# Shaping a nanobody against a bacterial DUF1059 protein

The starting design is a 119-residue nanobody with no well-defined position on its target, a bacterial DUF1059 domain-containing protein. The structures here are models, and every effect on binding is a prediction drawn from them.

Target sequence: MARQYIDCREFPSDSRCTVAISADSQEELMEAAVQHAVAVHGAKDTLEFREEVRRSMHAGTPPLKVA

Starting nanobody: QVKLQESGGGLVQPGESLTLSCAVSVRDSIIIGEGWYRQAPGKQREMVASIDFYYRPKYLDSVKGRFTVSRDNTKNTVKLQMNSLKPEDTAIYYCNAVLREDYEESDYWGQGTQVTVSS

Predicted complex (target, then binder):
Amino acid sequence: MARQYIDCREFPSDSRCTVAISADSQEELMEAAVQHAVAVHGAKDTLEFREEVRRSMHAGTPPLKVA
Amino acid sequence: QVKLQESGGGLVQPGESLTLSCAVSVRDSIIIGEGWYRQAPGKQREMVASIDFYYRPKYLDSVKGRFTVSRDNTKNTVKLQMNSLKPEDTAIYYCNAVLREDYEESDYWGQGTQVTVSS
Repeated sequence: MARQYIDCREFPSDSRCTVAISADSQEELMEAAVQHAVAVHGAKDTLEFREEVRRSMHAGTPPLKVA
Repeated sequence: QVKLQESGGGLVQPGESLTLSCAVSVRDSIIIGEGWYRQAPGKQREMVASIDFYYRPKYLDSVKGRFTVSRDNTKNTVKLQMNSLKPEDTAIYYCNAVLREDYEESDYWGQGTQVTVSS
């Protein structure tokens, strides 16, 4: 499995979140990202939200700078 | 190409309900927000309801409790359930989507759907 990441810098947020989460499995990445979004961003853990998280996954590692 | 298509408008009596739908066609962009705006003749366009990436809704005060916004990301649609409609809800309703591509944000708008509540 290729390593994947989610990067909060891609999404507007009232907390100005700069967190990025990387993992070798989608299951680990999903669980970490969903728990973060619920705790920090007030997301509801629903199937619809989890699908949005999945669509936001990128292969590789997060960039050092936002372009 | 990004396309927004509204449907569900019409003429109703006060107290009745309508459901608006907006189909959003995207390819390589992340939808970070979607919403509904309305514009009555001679008035400025105003936000009615929005839903963000985290599925958190916001509403215009005068529609709270009557309107509900929701998103179905399996079909890339955003819906507005409008209950207890009043003549003052008469307007053209526009779908809006905010997309992010390579850390740039862009707004996209539909052509609008007429909602008329008879007085």

Residues are numbered sequentially along each chain, without an antibody numbering scheme. Each round makes replacements in the nanobody and compares the result with the reference, the best design so far.

## 1. F53Y/R56Y

What do two tyrosines do in CDR2, where neither F53 nor R56 has an established partner? The variant scores below the starting design, which remains the reference. It still finds no clear placement, so no contacts can explain the drop.

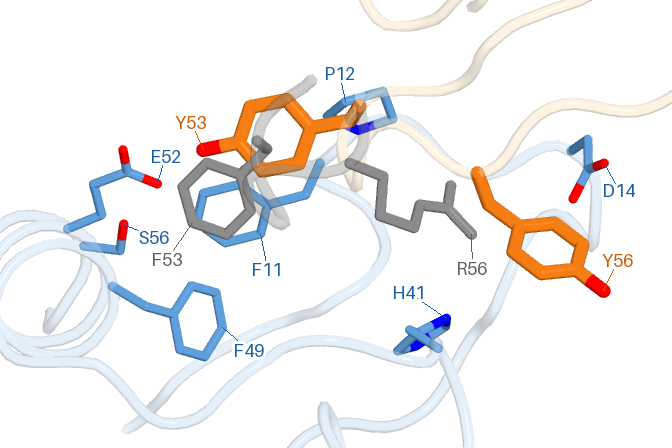
F53Y/R56Y near target F11, H41, F49 and E52, with old side chains in gray, new ones in orange and target residues in blue. These views use one predicted model apiece and draw its polar contacts as dashes; only those that persist from model to model count as bonds in the text.

## 2. I32K/R100T

Neither I32 in CDR1 nor R100 in CDR3 has known contacts, so what follows when the first gains a charge and the second loses one? This pair scores above the start and becomes the reference.

The nanobody now settles into place, with K32 against the target's F11 and T100 against its E10. Either replacement, or both, could be responsible.

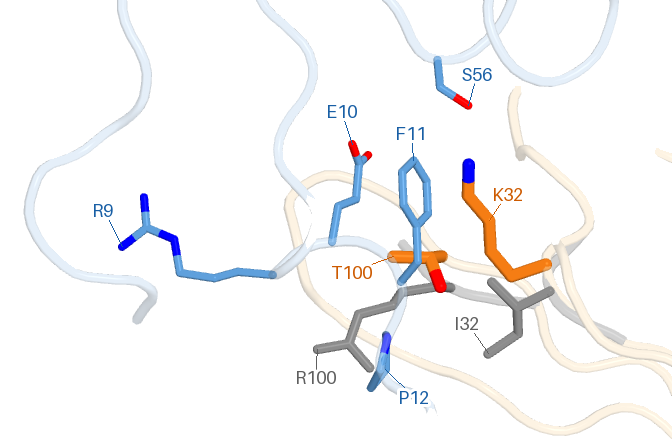
I32K/R100T beside target R9, E10, F11 and P12.

## 3. T100R

T100 rests on the target's E10. What happens if it alone returns to arginine? The design scores far below the reference and loses its defined placement.

Threonine therefore matters in its own right. Arginine might seem a natural partner for glutamate, but a compact side chain probably fits this spot more easily.

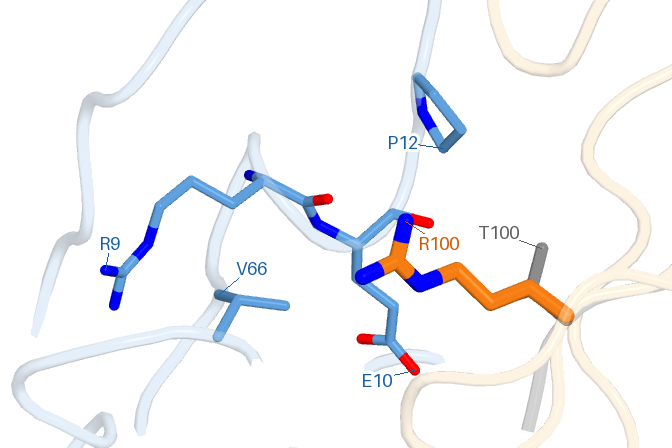
T100R laid onto the earlier design's pose, near target R9, E10 and P12.

## 4. F53Y/R56D

In CDR2, F53 lies against target F11, F49 and E52, while R56 forms a salt bridge with target D14 and a hydrogen bond to the backbone of target H41. How do an added hydroxyl and a reversed charge fare? Together they score far below the reference.

No reliable arrangement emerges. Aspartate could repel D14, and the hydroxyl could be awkward among aromatic rings, but the two effects cannot be separated.

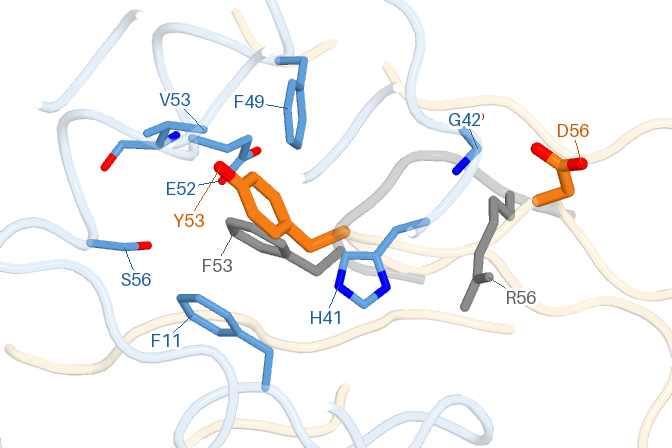
F53Y/R56D laid onto the earlier design's pose, near target F11, H41, F49 and E52.

## 5. I30Y/Y103K

I30 in CDR1 touches the target's S56. Y103 in CDR3 hydrogen-bonds to target D7 and lies against D7, R9, E10, P63 and V66. What comes of removing a ring from one loop and adding one to the other? The variant scores about level with the reference, which is kept.

The nanobody shifts. K103 only grazes target R9, while Y30 hydrogen-bonds to target E10 and covers E10, F11 and P12. CDR2 also trades contacts, losing R56's salt bridge among others. Gains and losses plausibly cancel.

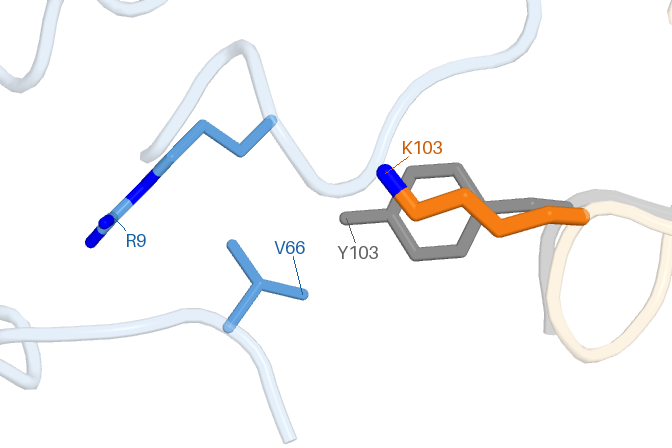
Y103K near target R9 and V66, with the old binder laid onto the new pose.

## 6. R56V/Y103L

R56 bonds to target D14 and H41, and Y103 spans the patch from target D7 to V66. How do aliphatic side chains serve in their place? The result scores far below the reference, and the model cannot place it with confidence.

Neither valine nor leucine offers a side-chain hydrogen bond, so the pair probably gives up polar anchors in two loops at once.

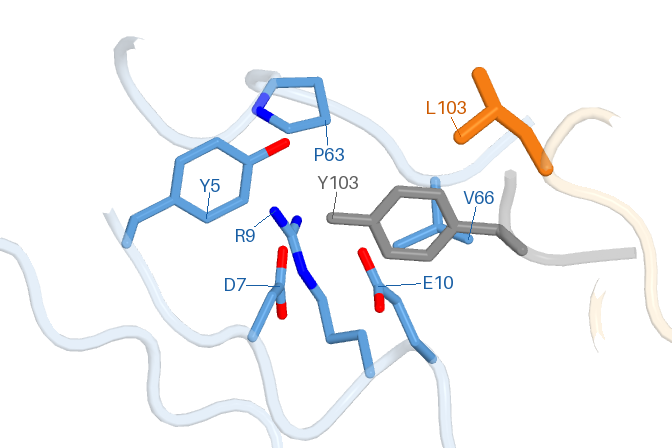
Y103L beside target D7, R9, E10, P63 and V66.

## 7. Y54W

Y54 in CDR2 nestles among the target's A37, H41, A43 and F49. What does a larger ring do here? Tryptophan scores far below the reference.

With no dependable placement, the cause is unclear. The extra bulk may be hard to accommodate with the surrounding binder residues as they stand.

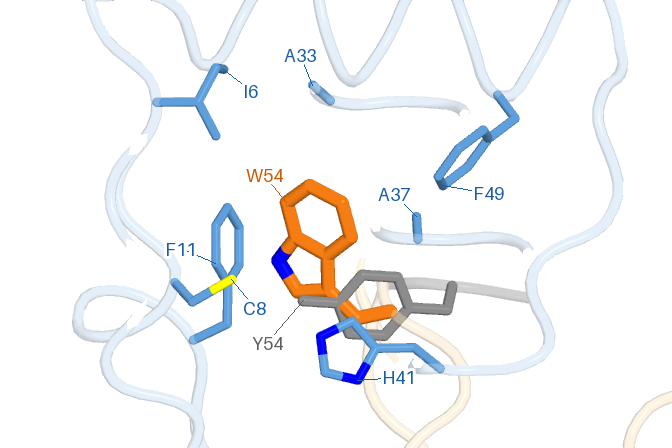
Y54W among target C8, F11, A37, H41 and F49.

## 8. G33E

G33 in CDR1 makes no lasting contact with the target. Does its identity matter? With glutamate here, the design scores above the reference and takes its place.

E33 has no steady target partner either. Elsewhere, I30 picks up target E10, and R56 loses its salt bridge to target D14. These contacts do not explain the gain, though replacing a flexible glycine may steady the loop.

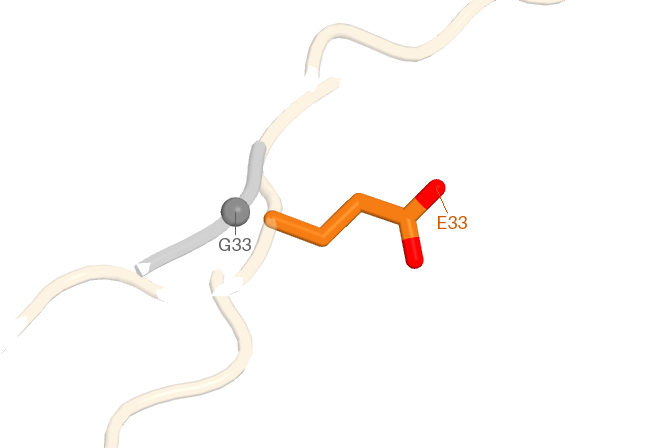
G33E, with no target residue close enough to be drawn.

## 9. Y54W/T100R

Y54 still occupies its pocket by target H41 and F49, and T100 both touches target E10 and hydrogen-bonds to its backbone. How does the new reference respond to enlarging both? The variant scores far below it.

The placement becomes uncertain again, as it does with each replacement alone in earlier rounds. E33 evidently does not offset the pair.

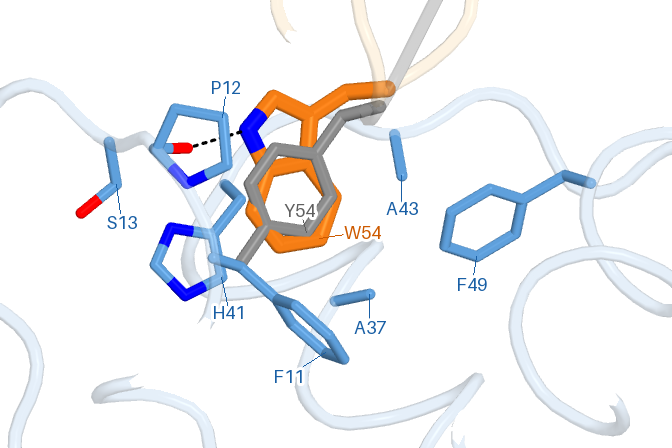
Y54W near target F11, A37, H41, A43 and F49.

## 10. K32T/E34D

In CDR1, K32 leans on target F11 and P12, while E34 has no regular target contact. What is the effect of shortening both? The design scores above the reference, and both replacements carry forward.

T32 keeps F11, and D34 remains without a partner. R56 regains its salt bridge to target D14 and E105 reaches target P12, while I30 leaves target E10. Shorter side chains may let neighboring loops settle, although neither is tested alone.

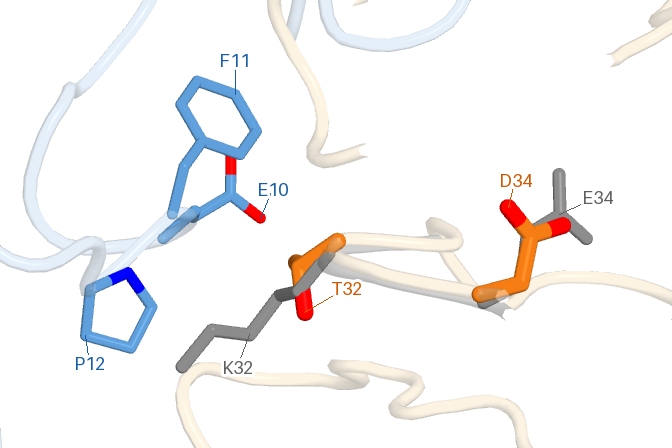
K32T/E34D near target E10, F11 and P12.

## 11. T100R

With CDR1 altered, T100 still sits against the target's E10 and bonds to its backbone. How does arginine compare now? It scores below the reference, so threonine stays.

This time the complex is well defined. R100 hydrogen-bonds to the backbone of target E10 and F11 and rests on F11 and P12. However, I30 loses target S56, T32 slides from F11 to P12, and Y55 loses a hydrogen bond to target E52. The long side chain seems to win its contacts at its neighbors' expense.

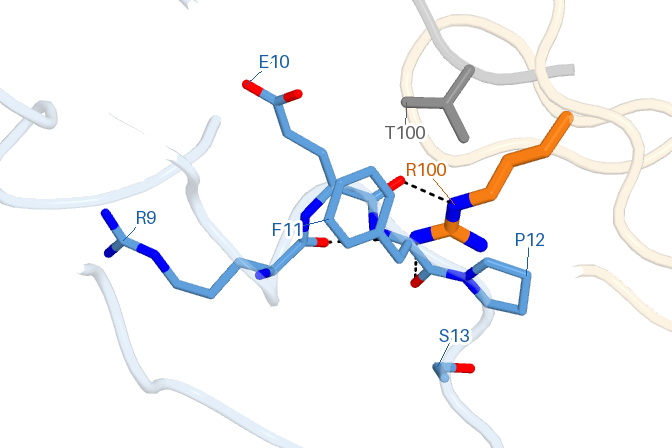
T100R beside target E10, F11, P12 and S13.

## 12. Y54W/T100R

Y54 touches target A37, H41, A43 and F49, and T100 holds target E10. What does this pair of replacements do alongside T32 and D34? It scores below the reference and is set aside.

W54 keeps the pocket contacts, adds target F11, and hydrogen-bonds to the backbone of target P12 and K44. R100 again lies on F11 and P12, while I30 loses target S56 and F53 loses target F49. Arginine alone also scores below this reference, so the drop need not come from tryptophan.

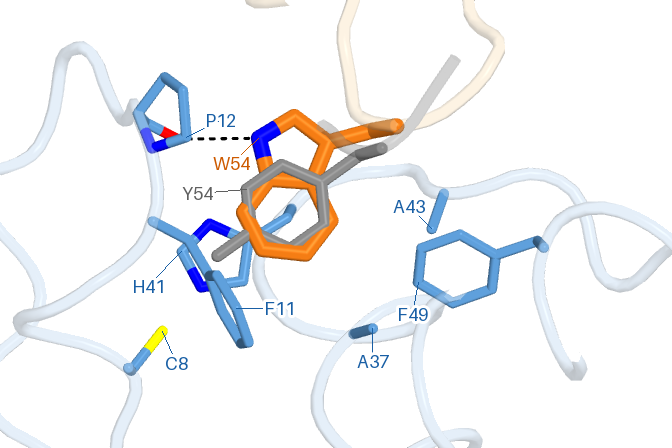
Y54W among target F11, P12, A37, H41, A43 and F49.

## 13. F53L

F53 bridges the target's F11, F49 and E52. What changes if it stays hydrophobic but loses its ring? Leucine scores far below the reference, leaving the nanobody without a settled position.

This single replacement suggests that hydrophobicity is not enough. A flat ring probably fits against the two target phenylalanines in a way a branched chain cannot.

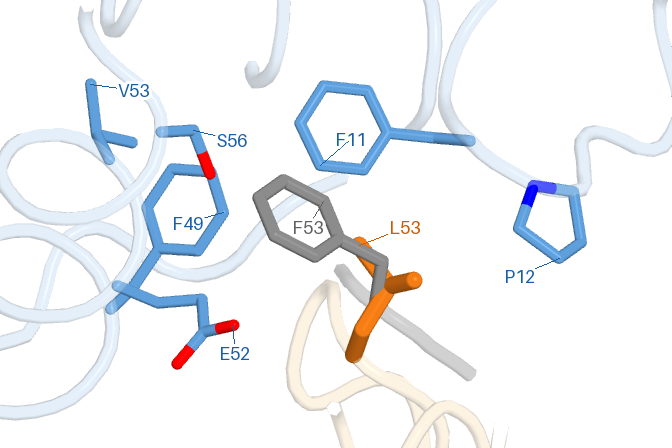
F53L near target F11, F49 and E52.

## 14. E105Y

E105 in CDR3 touches only the target's P12. How does tyrosine behave there? It scores above the reference, and this variant takes over.

Y105 keeps P12 and adds a hydrogen bond to the backbone of target E10. In CDR1, the backbones of R27 and S29 now bond to target R55, which I30 also touches. I30 and T32 release target F11, and Y55 loses its bond to target E52. Aromatic rings pack well on proline, and removing a negative charge near E10 may also help.

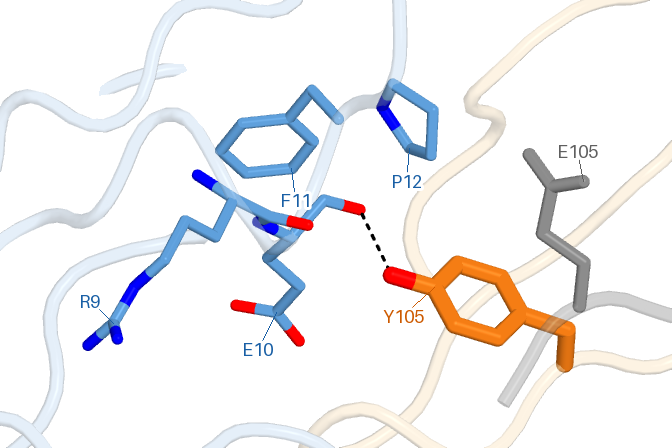
E105Y beside target E10, F11 and P12.

## 15. Y54W/Y55W

Y54 sits among target A37, H41, A43 and F49, and its neighbor Y55 lies on target E48 and F49. What do two adjacent tryptophans make of this surface? They score above the reference, and both are retained.

W54 exchanges A43 for target C8 and F11, and W55 extends to target E52, while R56 stops packing against target H41 and G42. The broader rings likely cover this surface more fully. Since Y54W alone scores far below an earlier reference, its value may depend on W55 or on the intervening replacements.

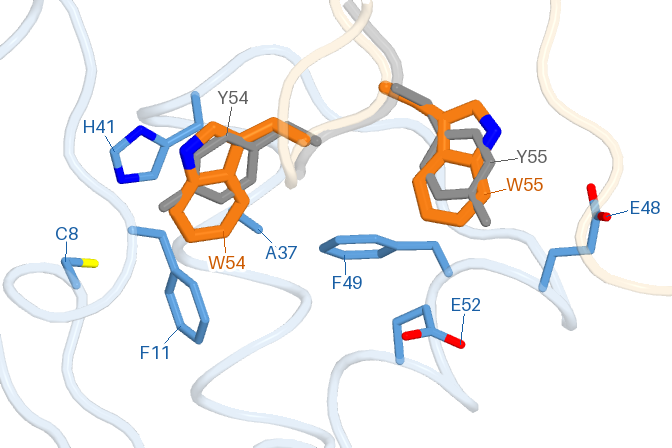
Y54W/Y55W against target C8, F11, A37, H41, E48, F49 and E52.

## 16. Y103G/Y105F

Y103 hydrogen-bonds to target D7 and E10 and also touches target P63 and V66. Y105 lies on target E10 and P12 and bonds to E10's backbone. What happens when one loses its side chain and the other its hydroxyl? The design scores far below the reference, with no trustworthy placement.

Glycine removes a broad contact surface and may loosen CDR3. That seems the larger disturbance, but Y105F is not tested separately.

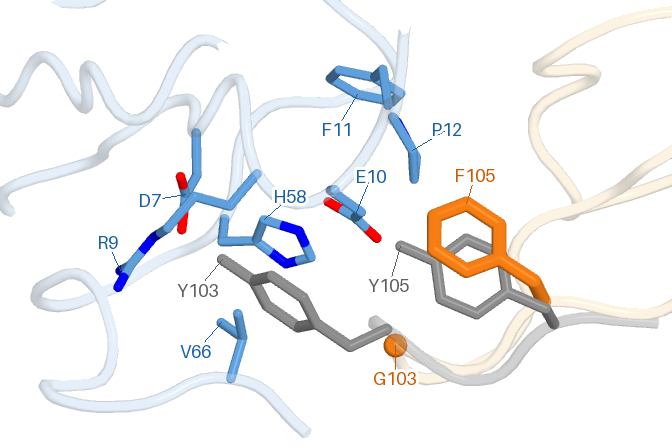
Y103G/Y105F laid onto the earlier design's pose, near target D7, E10, P12 and V66.

## 17. W54F/Y105L

W54 reaches target C8, F11, A37, H41 and F49, while Y105 holds target E10 and P12. How do smaller hydrophobic residues compare? The pair scores below the reference and is dropped.

F54 regains target A43 but misses C8 and F11, and L105 keeps only P12. Nearby, D102 loses its backbone bond to E10, and T100's bond moves to E10's backbone. Reduced coverage at either site could account for the decline.

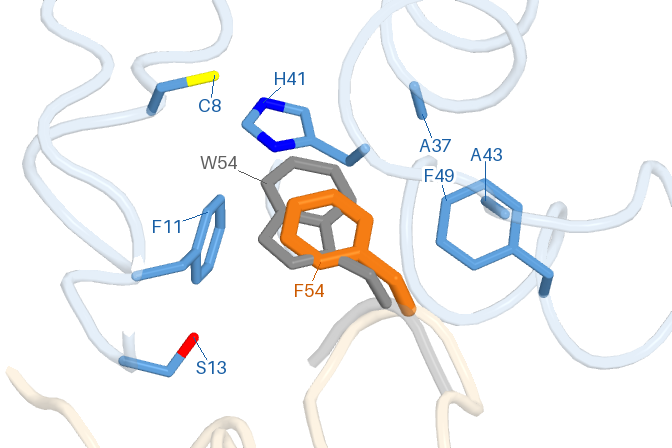
W54F among target C8, F11, A37, H41, A43 and F49.

## 18. Y105E

Y105 covers the target's E10 and P12 and bonds to E10's backbone. What does restoring the original glutamate do? The variant scores far below the reference and no longer adopts a clear position.

Glutamate removes the ring and brings a negative charge toward E10. Earlier references tolerate E105, so the design with two tryptophans may rely more heavily on this tyrosine.

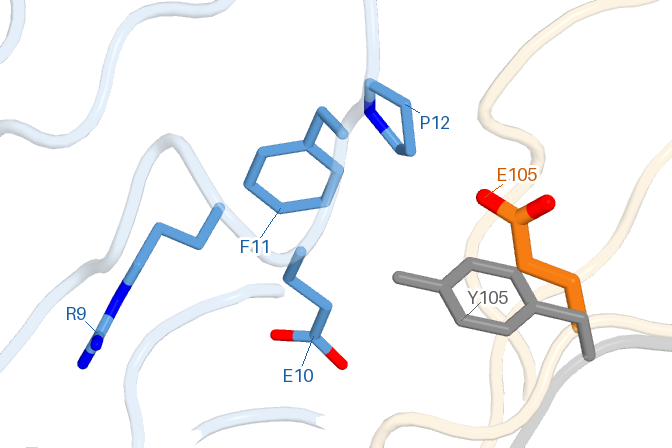
Y105E laid onto the earlier design's pose, near target E10, F11 and P12.

## What this target wants

The best design comes from round 15. It scores far above the start and has a confidently predicted interface, carrying I32T/G33E/E34D/Y54W/Y55W/R100T/E105Y.

Final nanobody: QVKLQESGGGLVQPGESLTLSCAVSVRDSIITEDGWYRQAPGKQREMVASIDFWWRPKYLDSVKGRFTVSRDNTKNTVKLQMNSLKPEDTAIYYCNAVLTEDYEYSDYWGQGTQVTVSS

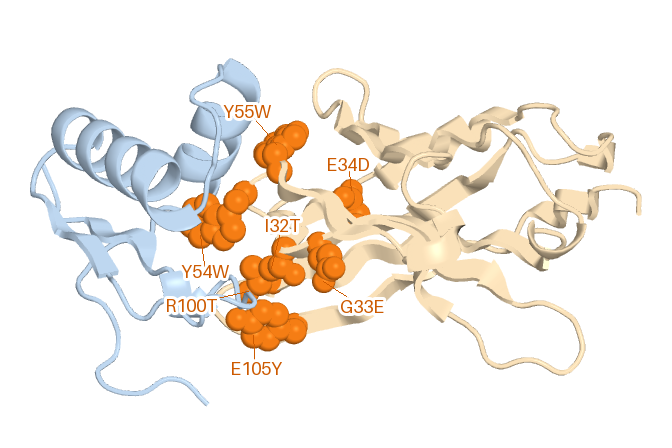
The whole final complex, with the target in pale blue, the binder in pale orange and side chains that differ from the start as orange spheres.

The predictions favor an aromatic CDR2 over the surface around target F11 and F49. Binder F53 spans those two rings, W54 fills the pocket by target C8, A37 and H41, and W55 covers the helix at target E48 and E52. The tryptophans are supported as a pair, in the later design. Binder R56 adds a hydrogen bond to the backbone of target H41.

In CDR3, they favor packing and hydrogen bonding around target E10, supplied by a compact T100, the backbone of D102, and tyrosines at 103 and 105. Y103 also reaches target D7, P63 and V66, and Y105 rests on target P12.

Supporting contacts come from binder R27, S29 and I30 at target R55, and from framework N73 and T74 around target E48, although binder D72 brings a like charge close to E48. Binder T32, E33 and D34 make no steady contact in the final model and may help by shaping CDR1.

The clearest things to avoid, as modeled, are arginine at binder position 100, leucine at 53 and a return to glutamate at 105. Removing R56 or Y103 also looks risky, though that evidence comes only from paired replacements.